# What ThiS Asks of a Nanobody: Mutations Worked One by One

The target is the bacterial thiamine biosynthesis protein ThiS, and the binder is a nanobody; each chain is numbered sequentially from its first residue.

Target sequence: MAQETSGELKLTVNGEMRRIAAGATIADLVESLGLNPQKVAVEHNAEIAPRSTLADVALADGDVLEIVHFVGGG

Starting nanobody: QVQLQESGGGLVQAGGSLRLSCAGSGRSLSDFLVAWFRQAPGKEREFVSSIGPLRGRTVYRDSVKGRFTIARDNAANAVYLQMNSLKPEDTAVYYCAAYSLAEGSDYWGQGTQVTVSS

Computed backbone of the complex, before any changes:
Amino acid sequence: MAQETSGELKLTVNGEMRRIAAGATIADLVESLGLNPQKVAVEHNAEIAPRSTLADVALADGDVLEIVHFVGGG
Amino acid sequence: QVQLQESGGGLVQAGGSLRLSCAGSGRSLSDFLVAWFRQAPGKEREFVSSIGPLRGRTVYRDSVKGRFTIARDNAANAVYLQMNSLKPEDTAVYYCAAYSLAEGSDYWGQGTQVTVSS
């Protein structure tokens, strides 16, 4: 059953729709992908988000993120 | 797939305390952002608090800051919401939700009733 839920965000992450609780930052999103915020490059709404700012930038409903991660040696 | 089970709700006098638990089974909650939501009769389900995965960053709705504390225990595969200084307006069914953006999945528990009498 569809529910109206205040405080849930809808985002586009690497071209796919995702949901997350309000108040999350870009760093929280990266960690929720299973990635290290220190080992990614992020575009937030078509602009580069400097890695040093990821923990301080709050996500907003409708945000579009492109995230590329650096794979450590396997 | 993770299944979430809330527990710890009940009837308590205003000013009292309760601790809610969100136990995960099937998968570790360590990779999830876990959030508590609540829904009072006739209202929309609303955000209460969340705890991030790795760093464990916490967020609270303003009306519960200083009264509620969210905590993660990865060894127990659970997330807790300690609720102090409860008010009648905190009366609601409390739900936990777990978000995995790697899978694009969110999982919800069945809810636990909290009733705060004046």
């Amino acid at each position: 059953m569809a529910q109206e839920t205040s405080g849930e965000l809808k985002l586009t992450v690497n071209g796919e729709m995702r949901r997350i609780a309000a108040g999350a930052t870009i760093a929280d999103l990266v960690e929720s992908l299973g990635l290290n915020p220190q080992k990614v490059a992020v575009e937030h709404n078509a602009e580069i988000a400097p890695r040093s700012t990821l923990a301080d930038v709050a996500l907003a409903d409708g945000d579009v993120l492109e995230i590329v991660h650096f794979v450590g040696g396997g | 797939q993770v299944q979430l089970q809330e527990s710890g709700g009940g009837l308590v006098q205003a000013g009292g305390s309760l601790r809610l638990s969100c136990a995960g089974s099937g998968r570790s909650l360590s990779d999830f952002l876990v959030a508590w939501f609540r829904q009072a009769p006739g209202k929309e389900r609303e955000f209460v608090s969340s705890i991030g995965p790795l760093r464990g960053r916490t967020v609270y709705r303003d009306s519960v800051k200083g009264r509620f504390t969210i905590a993660r225990d990865n060894a127990a595969n659970a997330v807790y919401l300690q609720m102090n200084s409860l008010k009648p307006e905190d009366t609601a069914v409390y739900y936990c939700a777990a978000y995995s953006l790697a899978e694009g999945s969110d999982y919800w528990g069945q809810g636990t009733q909290v009733t705060v009498s004046s």

Structures and binding verdicts alike are computed, the verdicts being read from predicted complexes rather than measured, so whether any design really binds is unknown.

## 1. P53R with A102M

Problem: In the starting design, the first running best, the binder's Pro53 (CDR2) packs against the target's Glu31, and its Ala102 (CDR3) against the target's Leu33. In which direction does P53R plus A102M push predicted binding?

Solution: Downward, and by a wide margin. The model finds no reliable placement for this mutant, so there are no new contacts to explain the fall. The starting design stays the running best.

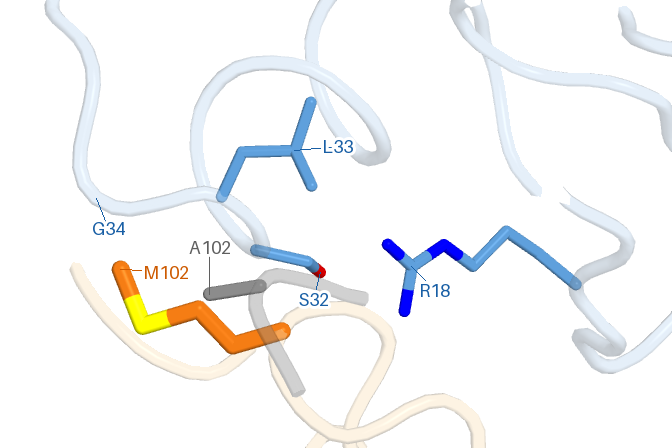
A102M in close-up, with the old side chain gray, the new one orange and target residues, including Ser32 and Leu33, blue. Dashes in these pictures mark polar contacts in a single prediction; the discussion ignores those that don't recur across predictions.

## 2. P53R with T58P

Problem: P53R returns, again replacing the proline beside the target's Glu31. Its partner is T58P, also in CDR2, where the binder's Thr58 has no steady contact with the target. Should this pair be considered a predicted gain-of-binding variant?

Solution: No, it is predicted to lose binding, and heavily. Again no dependable pose emerges, and the contacts don't show which mutation is at fault. The running best is unchanged.

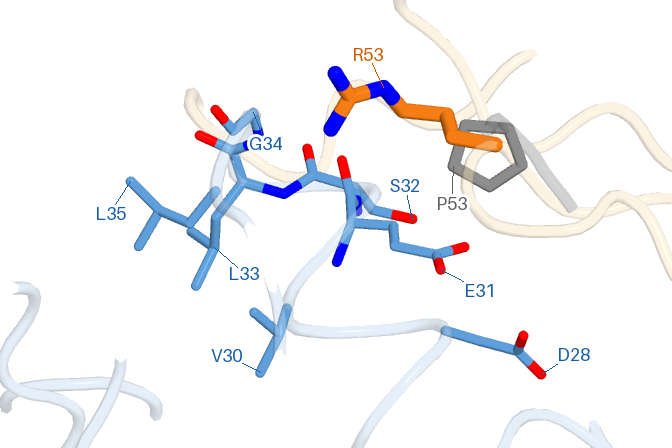
P53R laid onto the earlier design's pose, near the target's Glu31 and Ser32.

## 3. L33Y with G52S

Problem: The binder's Leu33 (CDR1) packs on the target's Ile20, while its Gly52 (CDR2) has no steady contact. Does L33Y plus G52S make this binder stickier to the target, by prediction?

Solution: Yes, plainly stickier. Tyr33 now packs on the target's Ile20, Ala21, Ala24 and Asp28, and Ser52 lightly meets Asp28 and Glu31. In exchange, the binder's Arg45 and Phe47 lose backbone hydrogen bonds with the target's Ser6, and Phe47 leaves Gly7. The larger aromatic side chain probably helps by covering more surface, though the two mutations are not separated. This mutant becomes the running best.

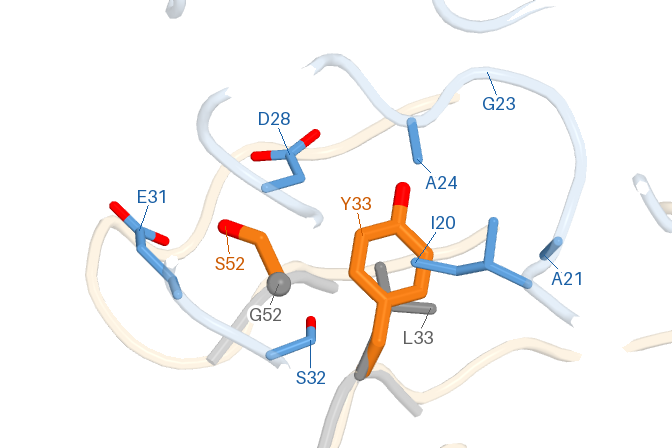
L33Y and G52S near the target's Ile20, Ala24, Asp28 and Glu31.

## 4. Y99F with A102L

Problem: In CDR3, the binder's Tyr99 hydrogen-bonds to the target's Glu8 and packs on Glu8, Arg19, Ile20 and Ala21. Ala102 packs on the target's Leu33 and shares a backbone hydrogen bond with Ser32. So if I introduce Y99F and A102L, does predicted binding go down?

Solution: Yes, it drops a long way, and the mutant has no confidently modelled pose. Phenylalanine lacks tyrosine's hydroxyl and cannot replace the side-chain hydrogen bond to Glu8, a likely part of the loss, but A102L may contribute. The running best stands.

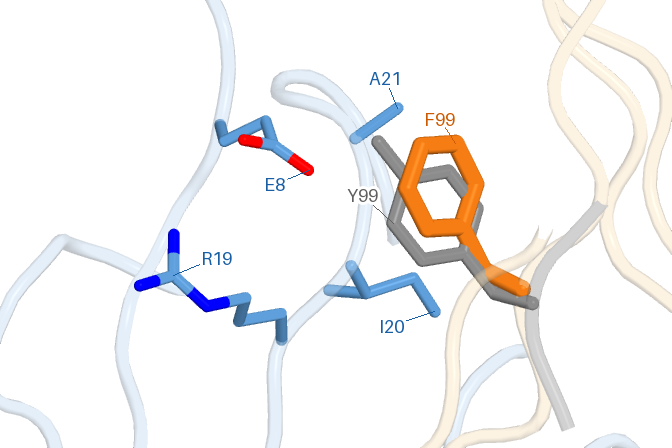
Y99F laid onto the earlier design's pose, near the target's Glu8, Arg19 and Ile20.

## 5. S52V with L101F

Problem: The binder's Ser52 (CDR2) lightly meets the target's Asp28 and Glu31. Its Leu101 (CDR3) packs on the target's Arg18, Ile20, Ser32 and Leu33, with backbone hydrogen bonds to Arg18 and Ser32. I would appreciate knowing whether S52V plus L101F tends to improve or spoil predicted binding.

Solution: It tends to spoil it, severely. The complex can't be placed with confidence. Phenylalanine is bulkier than leucine and may not fit among so many neighbours, though S52V is not cleared. The running best remains.

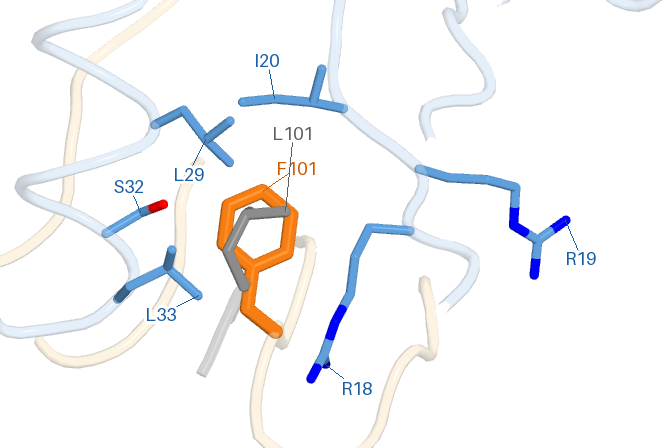
L101F near the target's Arg18, Ile20, Leu29 and Leu33.

## 6. P53A with A102R

Problem: The binder's Pro53 still packs on the target's Glu31, and Ala102 still packs on Leu33 while sharing a backbone hydrogen bond with Ser32. How would binding shift if the binder took on P53A and A102R?

Solution: It would probably not shift; the prediction is about level. Ala53 only grazes Glu31, while Arg102 keeps both the packing on Leu33 and the backbone bond to Ser32. With most of the contact preserved, a flat result is plausible. The mutant is not carried forward.

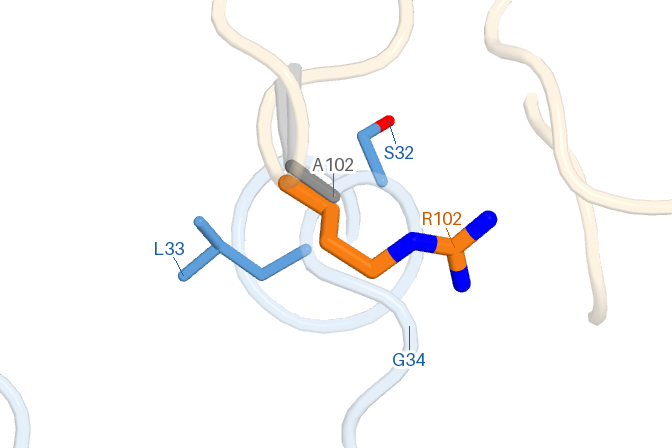
A102R near the target's Ser32 and Leu33.

## 7. Y33W with R55D

Problem: The binder's Tyr33 (CDR1) packs on the target's Ile20, Ala21, Ala24 and Asp28. Its Arg55 (CDR2) forms salt bridges with the target's Asp28 and Glu31. In which direction do Y33W and R55D push predicted binding?

Solution: Downward, by a large step, with no trustworthy pose. Aspartate puts a negative charge where the target is already negative, so repulsion is a likely contributor; the effect of Y33W can't be separated. The running best is kept.

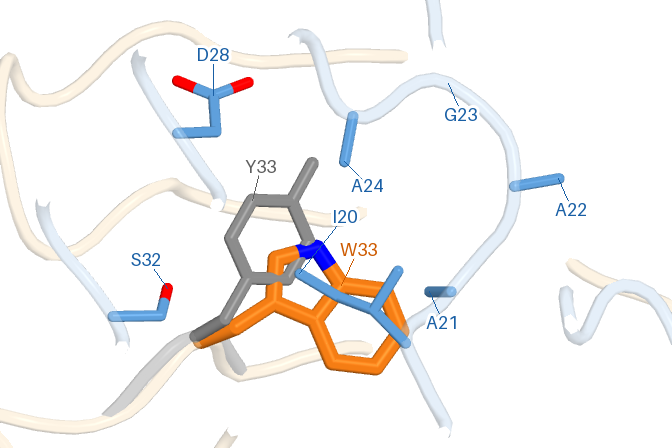
Y33W laid onto the earlier design's pose, near the target's Ile20, Ala24 and Asp28.

## 8. S50A with R55S

Problem: The binder's Ser50 (CDR2) brushes the target's Ala22, and Arg55 again holds Asp28 and Glu31 through salt bridges. Should S50A plus R55S be considered a predicted gain-of-binding variant?

Solution: No, it is predicted to lose binding, a plain loss. Ser55 hydrogen-bonds to Glu31 through both backbone and side chain, but the salt bridges are gone, and Ala50 touches nothing steadily. Elsewhere, Arg45 regains its backbone bond with the target's Ser6 and Phe47 packs on Ala22, while Phe37 leaves Glu8. Losing arginine's positive charge probably outweighs the gains. The running best stays.

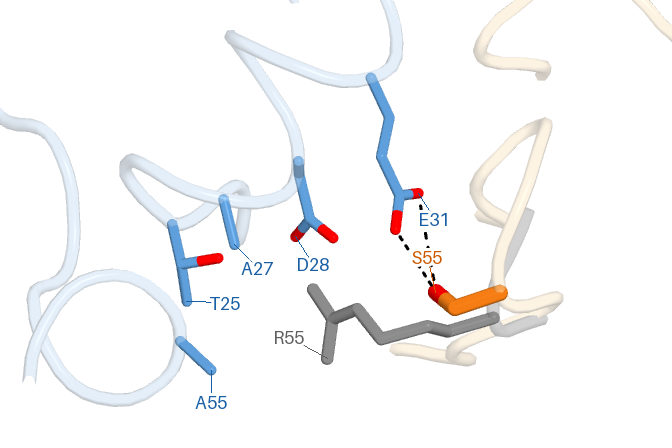
R55S near the target's Asp28 and Glu31.

## 9. Y33R with R55L

Problem: The same two binder positions change again: Tyr33, packed over the target's Ile20, Ala21, Ala24 and Asp28, and Arg55, paired with Asp28 and Glu31. Does Y33R plus R55L make the binder stickier, by prediction?

Solution: No, far less sticky, and its position on the target is left unresolved. Leucine has no charge to offer the two acids, which likely hurts, but Y33R changes at the same time. The running best holds.

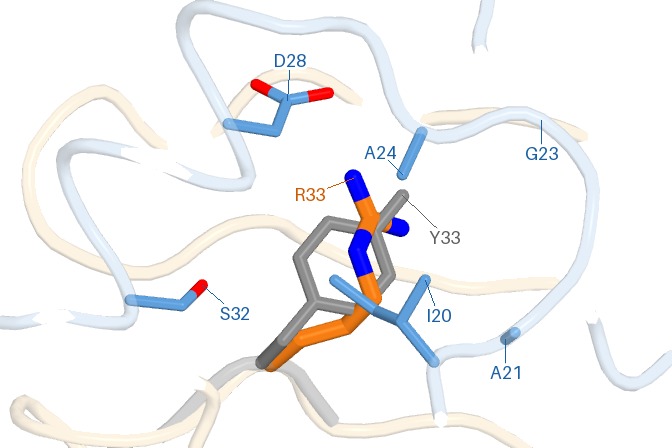
Y33R laid onto the earlier design's pose, near the target's Ile20, Ala24 and Asp28.

## 10. S50R, L101F and D106N

Problem: The binder's Ser50 brushes the target's Ala22; Leu101 sits among Arg18, Ile20, Ser32 and Leu33; and Asp106 (CDR3) lies close to Glu8, a like charge. So if I introduce S50R, L101F and D106N, does predicted binding go down?

Solution: Yes, it drops sharply, without a usable pose. D106N removes a like-charge clash, so the harm more likely comes from the others; phenylalanine's extra bulk at 101 is one candidate. The running best doesn't change.

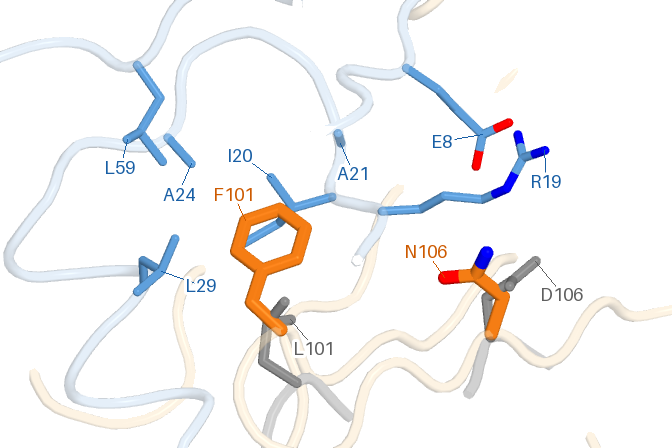
L101F and D106N laid onto the earlier design's pose, near the target's Glu8, Arg19 and Ile20.

## 11. P53R, A102M and D106N

Problem: The binder's Pro53 packs on the target's Glu31, Ala102 on Leu33 with a backbone bond to Ser32, and Asp106 sits near the like-charged Glu8. I would appreciate knowing whether P53R, A102M and D106N together tend to improve or spoil predicted binding.

Solution: They tend to improve it, plainly. Arg53 hydrogen-bonds to Glu31 through its own backbone, and its side chain reaches Glu31's backbone. Met102 packs on Leu33, and Asn106 on Arg19. Phe37 packs on Thr5, and Arg45 and Phe47 regain backbone bonds with Ser6; Tyr99 leaves Ala21, and Leu101 loses its backbone bond with Ser32. Removing the negative charge near Glu8 may help, but no single mutation is isolated. This is the new running best.

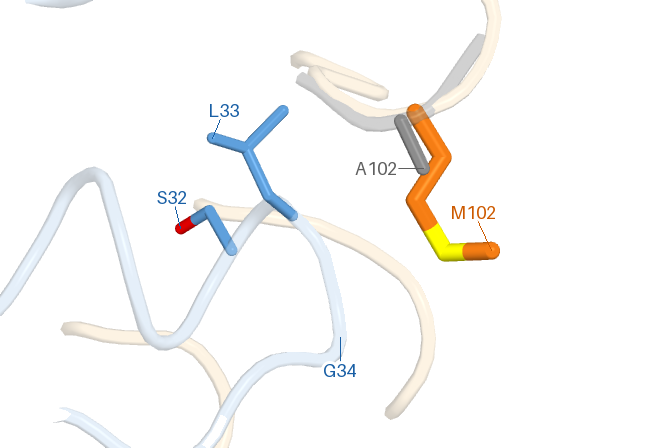
A102M near the target's Ser32 and Leu33.

## 12. R53S, L54Y and G104A

Problem: The binder's Arg53 hydrogen-bonds to the target's Glu31 through backbone and side chain. Leu54 (CDR2) packs on Glu31 and bonds to it through its backbone; Gly104 (CDR3) grazes Arg18. How would binding shift if the binder took on R53S, L54Y and G104A?

Solution: It would likely weaken, by a plain amount. Ser53 only skims Glu31 and Ser32, Tyr54 packs on Glu31 without the backbone bond, and Ala104 packs on Arg18. Phe37 gains Ala21 and Met102 a backbone bond with Ser32, but Asn106 leaves Arg19. Serine's shorter, uncharged side chain is a probable weakness beside Glu31. The running best stays.

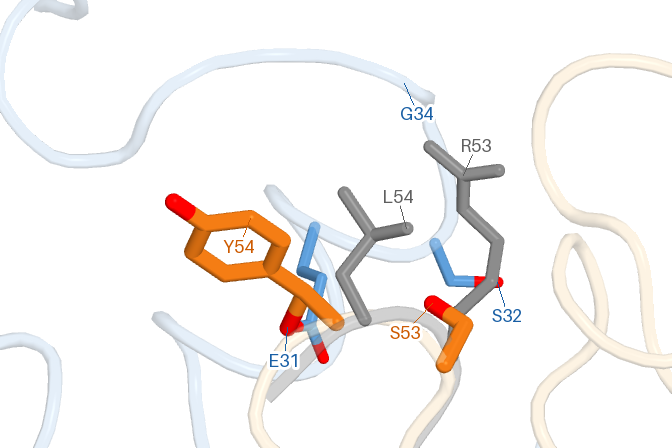
R53S and L54Y near the target's Glu31 and Ser32.

## 13. S50G with R53Y

Problem: The binder's Ser50 brushes the target's Ala21 and Ala22, and Arg53 keeps its two hydrogen bonds to Glu31. In which direction do S50G and R53Y push predicted binding?

Solution: Downward, by a large margin. Tyr53 packs on Glu31 and Ser32 but loses both hydrogen bonds, and Gly50 has no steady contact. Phe37 and Tyr99 gain packing on Ala21 and Phe47 on Ala22, while Leu101 leaves Leu33. Losing a positive charge near Glu31 may matter, yet the contacts don't account for so large a fall. The running best is retained.

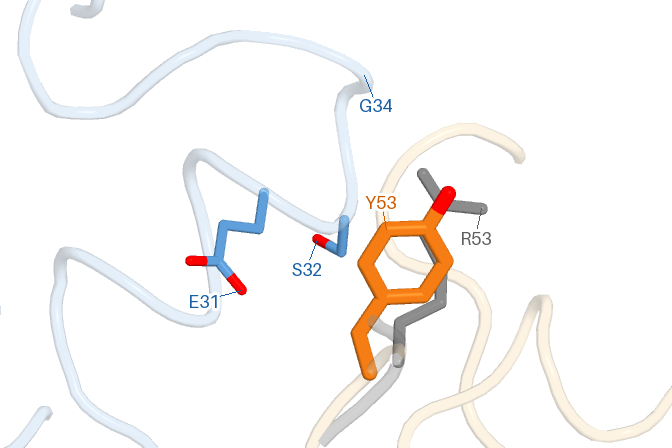
R53Y near the target's Glu31 and Ser32.

## 14. A35S, L54I and L101F

Problem: The binder's Ala35 (CDR1) grazes the target's Ala21, Leu54 packs on and backbone-bonds to Glu31, and Leu101 packs on Arg18, Ile20, Leu29, Ser32 and Leu33. Should A35S, L54I and L101F be considered a predicted gain-of-binding variant?

Solution: No, it is predicted to lose binding badly, and the pose is too uncertain to read. The bulkier ring at 101 is again a plausible culprit, though not isolated. The running best is untouched.

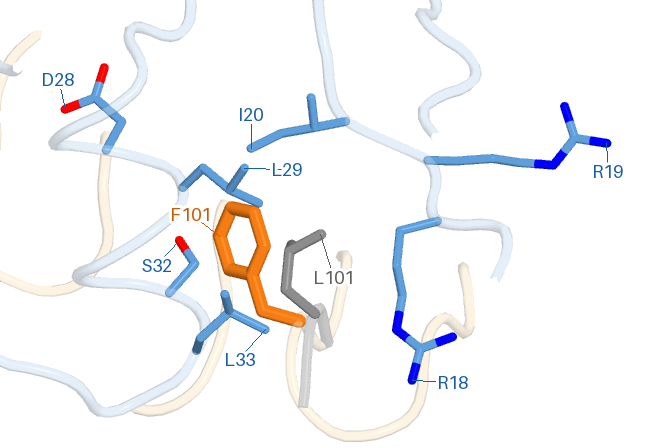
L101F laid onto the earlier design's pose, near the target's Arg18, Ile20, Leu29 and Leu33.

## 15. T58P with E103D

Problem: The binder's Thr58 (CDR2) has no steady contact, and Glu103 (CDR3) just reaches the target's Arg18. Does T58P plus E103D make the binder stickier, by prediction?

Solution: Yes, plainly stickier. Pro58 still touches nothing steadily, and Asp103, with its negative charge preserved, still only reaches Arg18. The one new contact is a backbone hydrogen bond from Met102 to Arg18. That is little to explain the gain, so the cause stays open. This mutant becomes the running best.

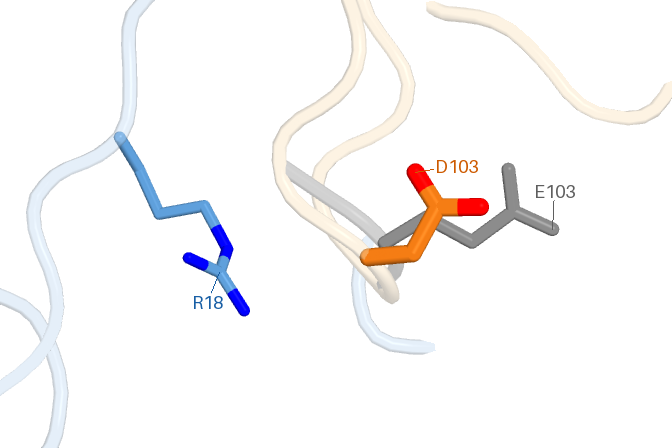
E103D near the target's Arg18.

## 16. Y33L with R55E

Problem: The binder's Tyr33 packs on the target's Ile20, Ala24 and Asp28, and Arg55 forms salt bridges with Asp28 and Glu31. So if I introduce Y33L and R55E, does predicted binding go down?

Solution: Yes, it drops steeply. Leu33 keeps only Ile20, and Glu55 sets a like charge close to Glu31 while still packing there. Arg57 gains a salt bridge with Glu31 but loses its bond to Gly23's backbone, and Arg53 loses its backbone bond to Glu31. Repulsion at 55 and the smaller side chain at 33 may both contribute. The running best survives.

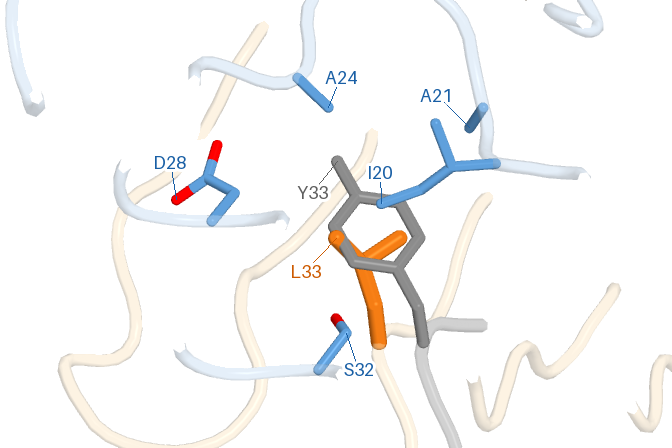
Y33L near the target's Ile20, Ala24 and Asp28.

## 17. V59L with Y99F

Problem: The binder's Val59 (CDR2) packs on the target's Gly23. Tyr99 hydrogen-bonds to Glu8 and packs on Glu8, Arg19 and Ile20. I would appreciate knowing whether V59L plus Y99F tends to improve or spoil predicted binding.

Solution: It tends to spoil it, by a large amount, and leaves no firm pose. The missing hydroxyl at 99 is a likely factor, with V59L unseparated. The running best is the same.

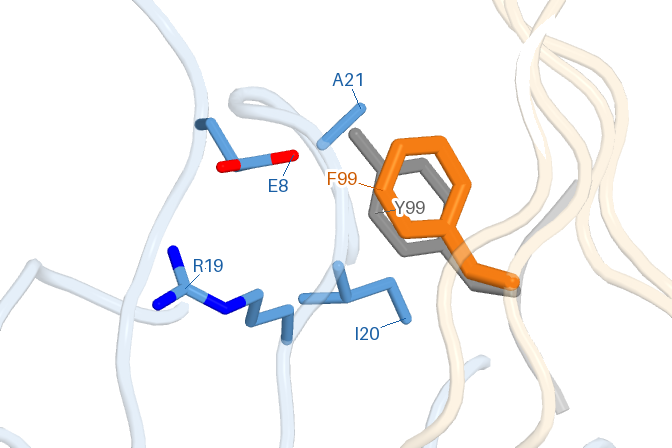
Y99F laid onto the earlier design's pose, near the target's Glu8, Arg19 and Ile20.

## 18. Y33I with L101D

Problem: The binder's Tyr33 covers the target's Ile20, Ala24 and Asp28, while Leu101 packs on Arg18, Ile20, Leu29, Ser32 and Leu33. How would binding shift if the binder took on Y33I and L101D?

Solution: It would likely weaken greatly; the model can't settle the complex. A charged aspartate suits the greasy Ile20, Leu29 and Leu33 poorly, a probable cause alongside the lost aromatic ring. The running best continues.

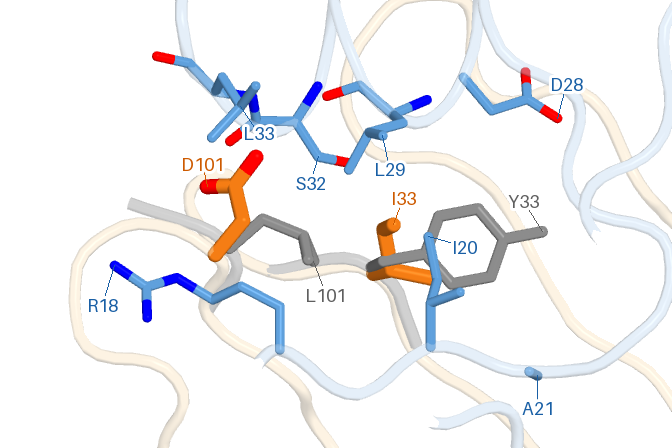
L101D and Y33I laid onto the earlier design's pose, near the target's Arg18, Ile20, Leu29 and Leu33.

## 19. L54N with N106W

Problem: The binder's Leu54 packs on the target's Glu31 and bonds to it through its backbone, and Asn106 packs on Arg19. In which direction do L54N and N106W push predicted binding?

Solution: Downward, far down, with no convincing pose. Tryptophan is much larger than asparagine and may be hard to accommodate, but L54N could equally be involved. The running best is not replaced.

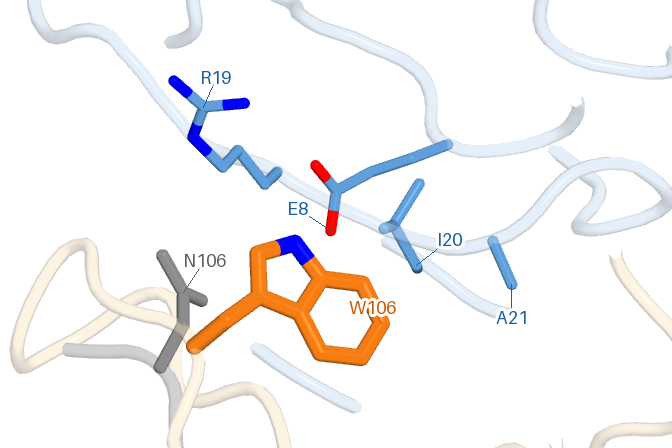
N106W laid onto the earlier design's pose, near the target's Glu8, Arg19 and Ile20.

## The best design and what this target wants

The overall best is the T58P and E103D mutant, which also carries L33Y, G52S, P53R, A102M and D106N. It is predicted to bind far better than the starting design.

Final nanobody: QVQLQESGGGLVQAGGSLRLSCAGSGRSLSDFYVAWFRQAPGKEREFVSSISRLRGRPVYRDSVKGRFTIARDNAANAVYLQMNSLKPEDTAVYYCAAYSLMDGSNYWGQGTQVTVSS

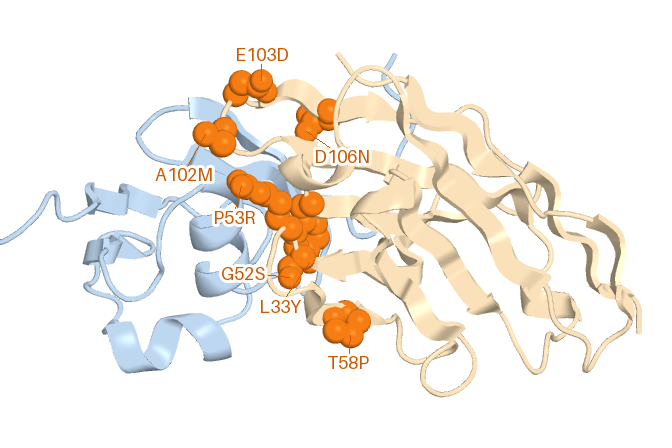
The whole final complex, with the target pale blue, the binder pale orange and the side chains changed from the start shown as orange spheres.

The predictions favor a positive charge facing the target's acidic Asp28 and Glu31. Keep arginine at binder position 55: aspartate, glutamate, leucine and serine all fare worse there, though always with a second mutation. Arg57 also pairs with Asp28 but is never tested. At 53, arginine belongs to the best design and serine and tyrosine fare worse in its place, yet P53R also appears in two early failures, so its value may depend on context.

Tyrosine is favored at 33, over Ile20, Ala24 and Asp28. Tryptophan, arginine, leucine and isoleucine all sit in mutants that fall far, each with a disruptive change at 55 or 101. Keep Tyr99 for its hydrogen bond to Glu8; both mutants with phenylalanine there fail.

Leucine suits 101, among Arg18, Ile20, Leu29 and Leu33. Phenylalanine fails three times and aspartate once, never alone. Position 102 looks more tolerant: methionine is in the best design, and arginine is about neutral alongside P53A. At 106, a small neutral asparagine is favored over aspartate near Glu8, with tryptophan a poor prospect.

The framework residues Phe37, Arg45 and Phe47 hold the target's Thr5 to Gly7 stretch; they are untested and best left alone. Above all, avoid adding negative charge near Asp28 and Glu31, or bulk or charge at 101. And because T58P appears in both a failure and a gain, judge a mutation with its partners and background, not by its name.